# Designing a minibinder against spore protein YabP

Exposed hydrophobic side chains are awkward to cover when they lie among polar and charged ones: a binder has to shield the first kind from water without stranding the second. Spore protein YabP, from Bacillota, poses this problem at a site that spans both strands and helical segments. The binder considered here is a helical minibinder of 94 residues.

Target sequence: MSENKLSLKPQNITLQDRERLNITGVNNVDSYNDTTIILSTIKGGLNIKGENLNISKLNLDDGSLKISGTINSLTYISKEGAPKNLLERLFK

Starting binder: MSKELREFRRWLFREQRKTNRRILNELAKENPDYEYLAKIMEDKTPFLEKLLEDFMKEAERKGFDPKSVNKIETHILIWINKLKEGRELVAMLQ

Folding the sequences together gives this model.
């Protein structure tokens, strides 16, 4: 019997006061430091730039992520490439 | 951060660098052994899941600084997920 799955629900991004960023649909955190966080998401790569960035809560089972700090930009990027190239990026 | 926690973090980062280097070195070969790569990822994942569980219990028991605990927990969770996604990508290449 089919389940009522939410796997196709939209990705949501909520930014409060330019300081609290909540993101759903996160597959992985590709890299992070206090000025840059790069995510793999169900809608592609997401490059987050800011200051004093911190991952305050991470739940990769449901794909949710909370970031605190000052947010300067969010940029979607295409994640293209053969599986071997994607593997290299995961462990670089 | 306590000396014990700093030493654990230093060890953890060193282990991650060693594991990632093994993976990247194999991927750089003309004919990578994808079964070997799959095994690294499959073996390391449950080890890290147990390590995280044990770390969180020890951190609660000893009352380690919550911010430092969160950073280490986040680091381990991200590493586990990278191994799981890597395993899926390797399956595409096998």
């Amino acid at each position: 019997m089919s389940e009522n799955k939410l796997s196709l629900k939209p990705q949501n991004i909520t930014l409060q006061d330019r300081e609290r960023l909540n993101i759903t649909g996160v597959n992985n955190v590709d890299s992070y430091n206090d000025t840059t966080i790069i995510l793999s998401t169900i809608k592609g790569g997401l490059n987050i730039k800011g200051e004093n960035l911190n991952i305050s809560k991470l739940n990769l089972d449901d794909g949710s992520l909370k970031i605190s700090g000052t947010i300067n930009s969010l940029t979607y990027i295409s994640k293209e490439g053969a599986p071997k190239n994607l593997l290299e990026r995961l462990f670089k | 951060m306590s000396k014990e926690l700093r030493e654990f973090r230093r060890w953890l980062f060193r282990e991650q660098r060693k594991t990632n280097r093994r993976i990247l070195n194999e991927l750089a070969k003309e004919n990578p052994d994808y079964e070997y790569l799959a095994k690294i990822m499959e073996d390391k994942t449950p080890f890290l899941e147990k390590l995280l569980e044990d770390f969180m219990k020890e951190a609660e028991r000893k009352g380690f600084d919550p911010k430092s605990v969160n950073k280490i927990e986040t680091h381990i969770l991200i590493w586990i997920n990278k191994l799981k996604e890597g395993r899926e990508l390797v399956a595409m290449l096998q």

All structures and binding outcomes here are computer predictions, and none comes from an experiment.

In the starting model, the binder's first and second helices gather around target F91. Its third helix runs across target strand residues such as V29, I55 and L58, then reaches P83, L86 and L87 in the target's helical region. Each round makes one edit to the parent, meaning the best design so far.

## The binder's loop and third helix

Round 1. Binder P32 sits in a loop and only grazes target K84. What does P32R do?

Prediction: Binding improves, and the edited design becomes the parent. The arginine makes no steady contact with the target. Elsewhere, binder L24 picks up target K92, while a backbone hydrogen bond to target K84 and some packing on target P83 and K84 disappear. These contacts do not explain the gain.

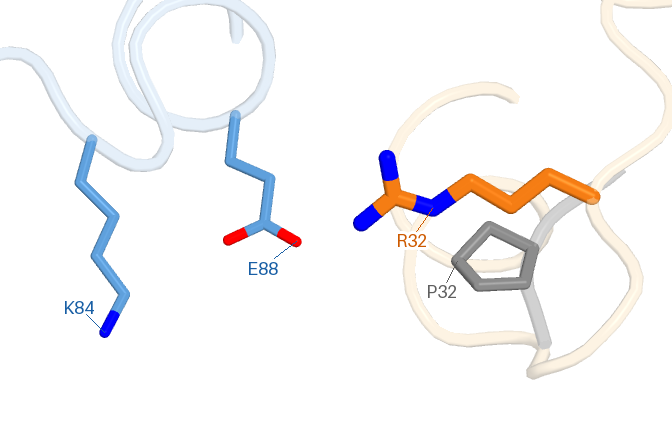
P32R near target K84 and E88, with the old side chain in gray, the new one in orange and target residues in blue. Here and below, any dashes link polar atoms that lie close in one sampled model; the text counts only contacts that most of the models share.

Round 2. Binder T74, on the third helix, rests against target Y32 and I55. How does T74I fare?

Prediction: Predicted affinity increases, so I74 is carried forward. It keeps both partners and adds target K57. Isoleucine is branched like threonine but larger and without a hydroxyl, which probably suits a surface formed by an aromatic ring, an aliphatic side chain and the hydrocarbon stem of a lysine.

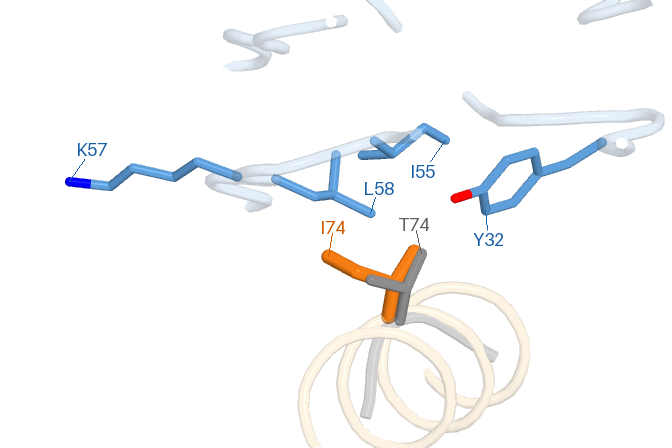
T74I with target Y32, I55, K57 and L58.

Round 3. One turn further along, binder L77 lies against target L58 and L60. What follows from L77D?

Prediction: The design is predicted to bind far worse, and L77 stays. Aspartate leaves L58 and hardly reaches L60. Binder N70 and K71 also lose hydrogen bonds to the target, and I74 loses target Y32. A short, charged side chain beside two leucines likely gives up water with little in return, unsettling its neighbors too.

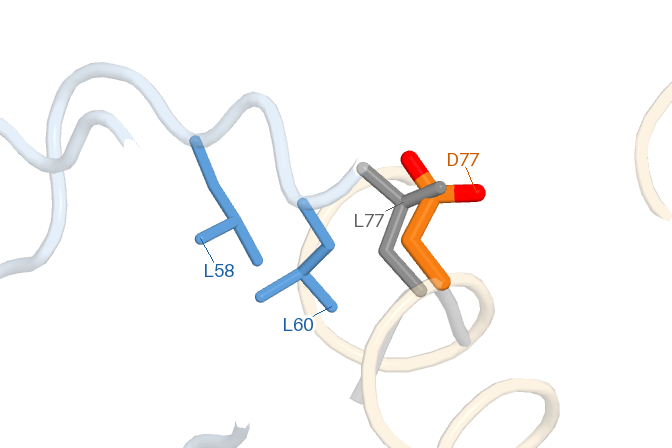
L77D beside target L58 and L60.

## The first helix and target F91

Round 4. Binder L24 contacts target E88 and F91. What is the effect of L24R?

Prediction: The design ranks about level with the parent, which is retained. Arginine packs against target F91 and K92, with no salt bridge to E88, and binder N20 moves its hydrogen bond from the backbone of F91 to that of K92. The long stem of arginine may stand in for leucine here.

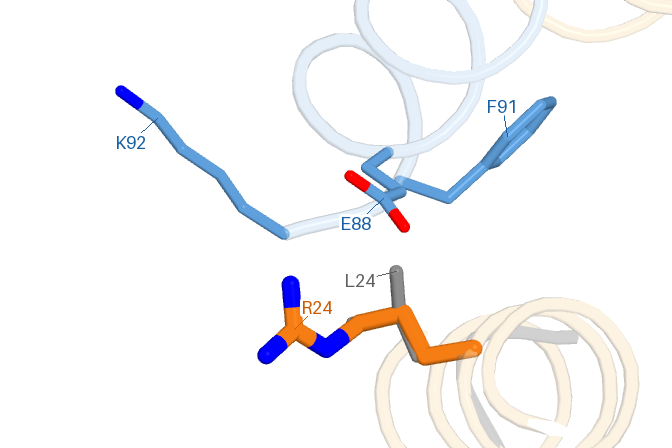
L24R among target E88, F91 and K92.

Round 5. Binder I23 also leans on target F91. What happens with I23V, which removes one carbon?

Prediction: Predicted binding is essentially unchanged, and I23 remains. Valine still touches the ring, so the extra carbon appears dispensable.

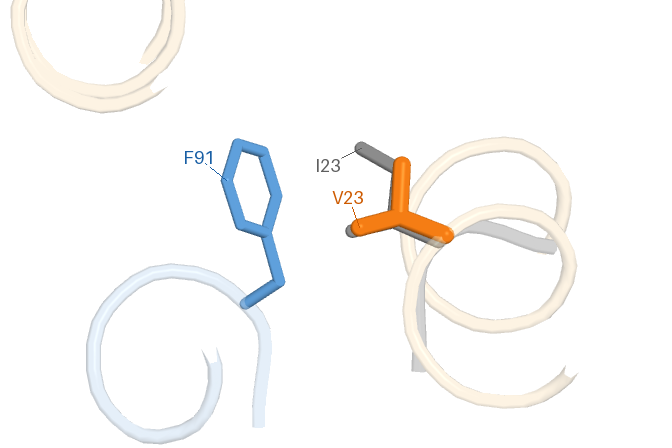
I23V next to target F91.

## Along the third helix

Round 6. The parent still has binder L77 against target L58 and L60. How does L77V compare?

Prediction: Predicted affinity holds about steady, and the edit is not adopted. Valine keeps L58 but loses L60, while binder N81 and K82 gain contacts with target N28 and D30. Set beside aspartate, this suggests that staying nonpolar matters more than keeping leucine's full reach.

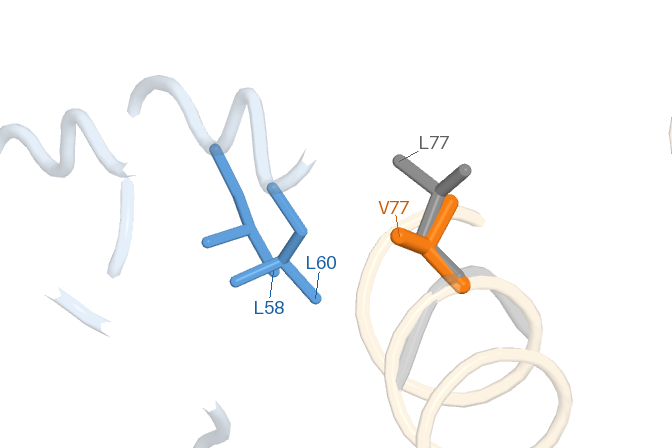
L77V with target L58 and L60.

Round 7. Binder I78 packs against target V29. What does the longer side chain of I78M bring?

Prediction: The edit is predicted to impair binding and is dropped. Methionine keeps V29 and reaches target Y32, and new hydrogen bonds form elsewhere, so the contacts do not account for the decline. One possibility is that a flexible chain fits less snugly than branched isoleucine.

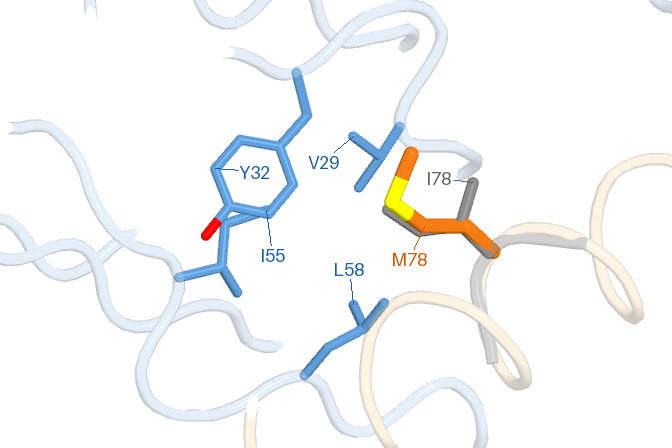
I78M amid target V29, Y32, I55 and L58.

Round 8. In this parent, binder E85 only brushes target M1, N27, N28 and L90. Where does E85V rank?

Prediction: It ranks higher and becomes the new parent. Valine settles against target L90. The likely benefit is that a charged group with no firm partner gives way to a small hydrophobic one that can cover part of a leucine.

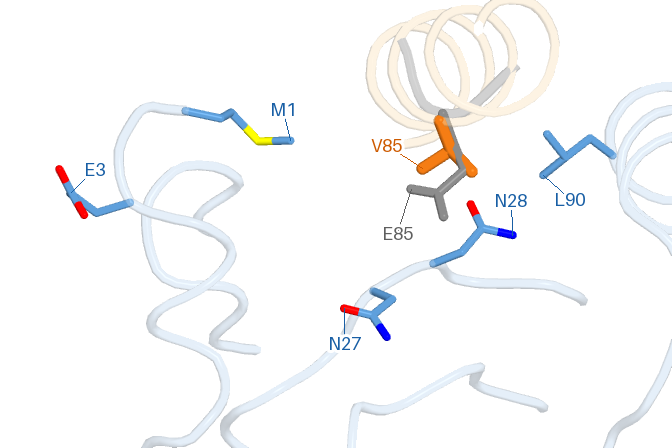
E85V with target M1, E3, N27, N28 and L90.

Round 9. Binder L77 continues to touch target L58 and L60. What comes of putting a ring there with L77Y?

Prediction: Predicted affinity decreases, so leucine is kept. Tyrosine contacts target L58, N59 and L60 and forms a hydrogen bond to the L60 backbone, while binder I74 trades target K57 for L58. The bulky ring may disturb the seating of the helix. Across these variants, position 77 seems to prefer a modest aliphatic side chain.

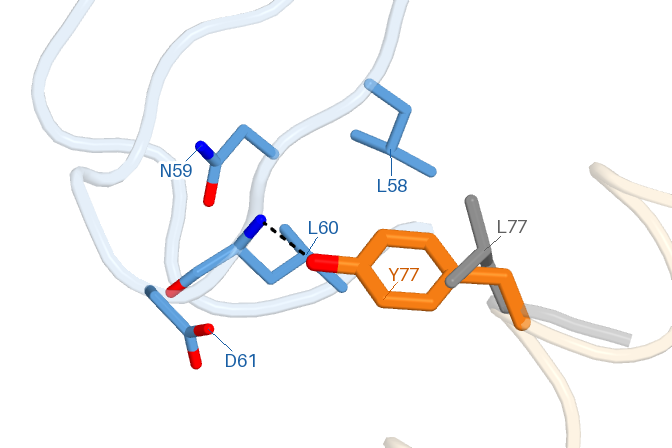
L77Y alongside target L58, N59, L60 and D61.

Round 10. Binder K84 has no lasting contact with the target. What does K84S do?

Prediction: The edit is predicted to boost binding, and S84 joins the parent. Serine has no lasting contact either, although binder K71, several turns away, gains a hydrogen bond to target Y32. Any effect is presumably indirect, and the local contacts leave it unexplained.

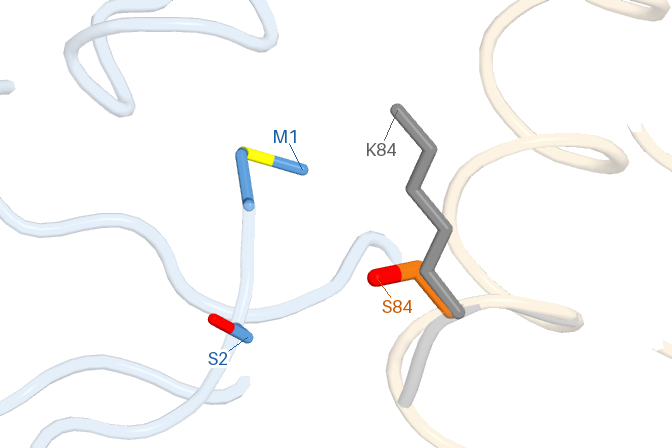
Binder K84S near target M1 and S2.

Round 11. Binder I80 sits against target L60. How does I80V perform?

Prediction: The two designs rank about the same, and I80 stays. Valine preserves the contact with L60, so either branched side chain appears to be enough.

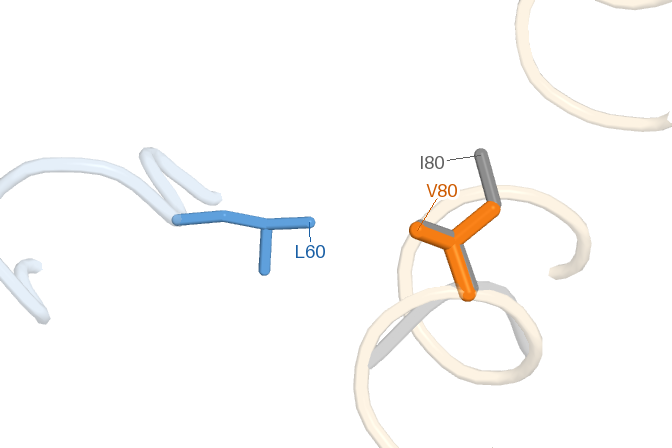
I80V beside target L60.

Round 12. Binder I78 still rests on target V29. What results from I78L, a swap between isomers?

Prediction: The design is predicted to bind much worse and is set aside. Leucine touches target V29 and L58, but binder K71 and I74 both lose their hold on target Y32. Like methionine, leucine lacks isoleucine's branch next to the backbone. Both results suggest that this position depends on shape as well as hydrophobicity.

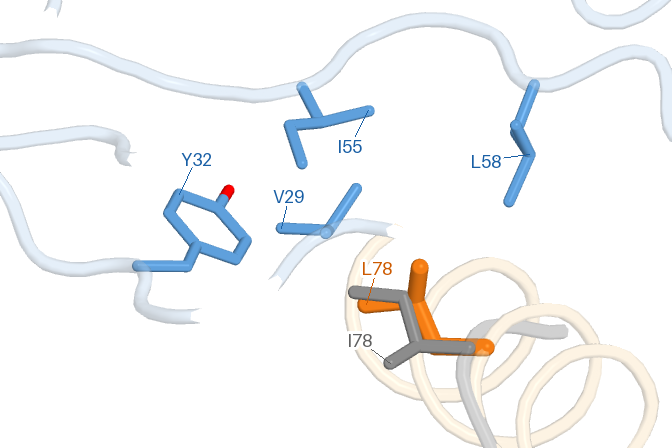
I78L with target V29, Y32, I55 and L58.

## The rim and the packed faces

Round 13. Binder E88, on the third helix, makes only glancing contact with target S2. What does E88A change?

Prediction: There is no clear change in predicted binding, and the parent stands. Alanine has no steady partner. Binder R32, which in this parent lies against the like-charged target K84, switches to a salt bridge with the target's own E88, while binder L89 loses target P83. These shifts may offset one another.

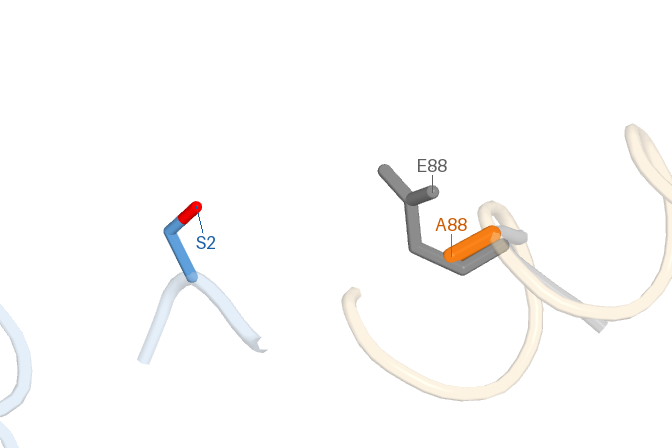
Binder E88A near target S2.

Round 14. Binder N25, on the first helix, has no steady partner on the target. What is the effect of N25K?

Prediction: Predicted affinity stays about where it was, and N25 is retained. Lysine finds no partner either, probably because this position is too far from the target for its charge to matter.

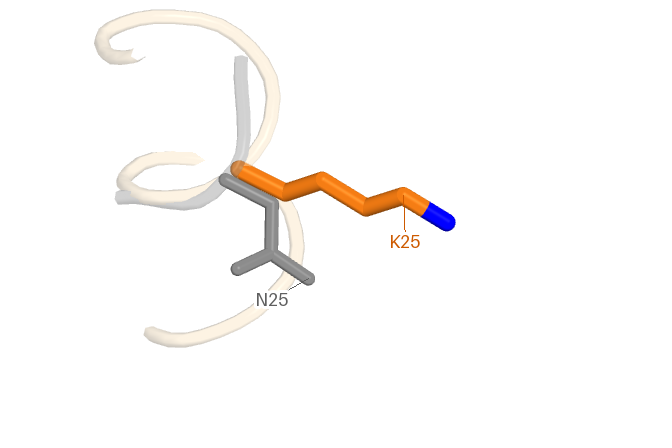
N25K, with no target residue near enough to be drawn.

Round 15. Binder L89, on the third helix, packs against target P83, L86 and L87. How does L89Y fare?

Prediction: It ranks roughly even with the parent and is not carried forward. Tyrosine keeps L86 and L87, but both it and binder L93 let go of P83. Binder R32 again moves from target K84 to a salt bridge with target E88. The patch seems to accommodate a ring without rewarding it.

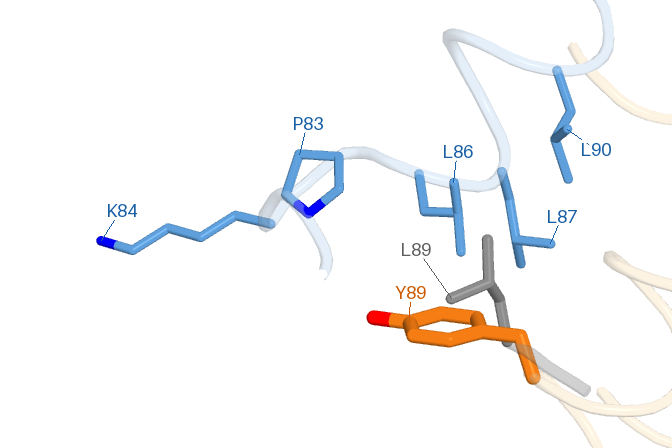
L89Y with target P83, K84, L86, L87 and L90.

Round 16. Binder I74 lies across target Y32, I55 and K57. What happens with I74R?

Prediction: The edit is predicted to diminish binding sharply, so isoleucine stays. The binder shifts on the target, leaving arginine with no steady contact. Binder K71 loses its hydrogen bonds to target Y32 and N54, and L77 loses target L58. A long, positive side chain probably fits poorly on this largely nonpolar patch, especially beside target K57.

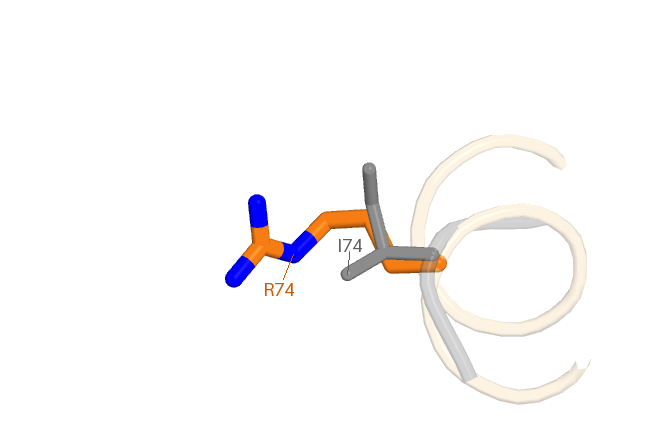
I74R with the old binder laid onto the new pose, and no target residue close enough to be drawn.

Round 17. Binder E88 still just skims target S2. What does E88H do?

Prediction: Predicted binding is much the same, and the parent is unchanged. Histidine merely grazes target E3. Together with the alanine result, this suggests that the position contributes little.

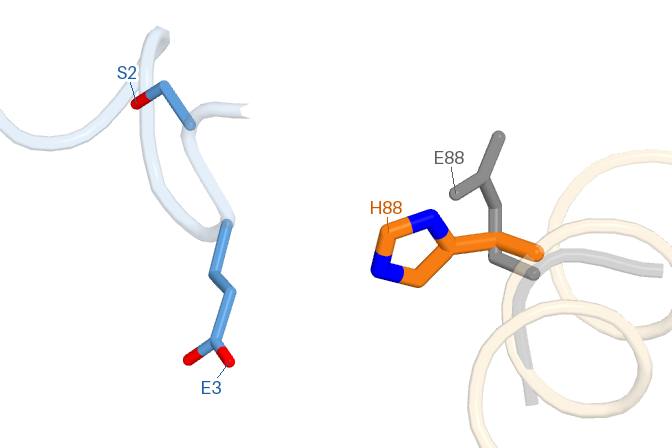
Binder E88H near target S2 and E3.

## The whole interface

The best design carries P32R, T74I, K84S and E85V. It is predicted to bind far better than the starting binder, and its interface is modelled with confidence.

Final binder: MSKELREFRRWLFREQRKTNRRILNELAKENRDYEYLAKIMEDKTPFLEKLLEDFMKEAERKGFDPKSVNKIEIHILIWINKLSVGRELVAMLQ

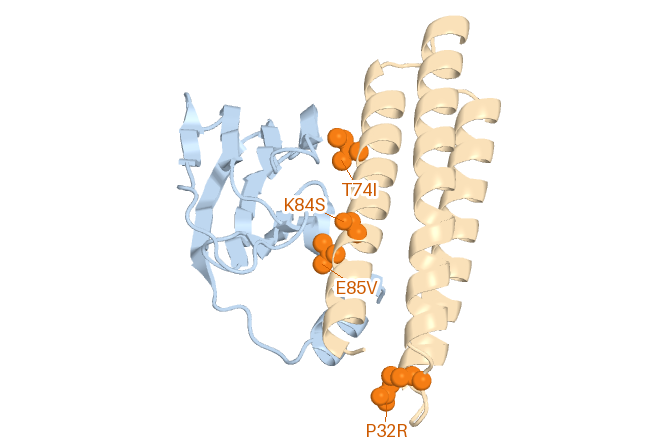
The final complex, with the target in pale blue, the binder in pale orange and the side chains that differ from the start as orange spheres.

The predictions favor a row of well-fitted aliphatic side chains on the binder's third helix, facing the target's strands. That means isoleucine at 74 against target Y32, I55 and K57, leucine or valine at 77 against L58, and isoleucine specifically at 78 against V29. Either isoleucine or valine serves at 80, against target L60. Binder K71 and N81 flank this row with hydrogen bonds, although neither was edited.

Toward the target's helical region, the predictions favor valine over glutamate at binder position 85, beside target L90. Binder N20, I23, L24, M41 and L83 surround target F91, while L89, V90 and L93 cover the patch around target P83 and L87. Positions 23, 24 and 89 tolerate the substitutions tried, as do the peripheral 25 and 88. Arginine at binder 32 and serine at binder 84 are favored for reasons the contacts do not reveal.

The changes to avoid, on these predictions, are arginine at binder 74, aspartate or tyrosine at 77, and leucine or methionine at 78. Along the target's strands, the fit of a side chain appears to count for more than how many residues it touches.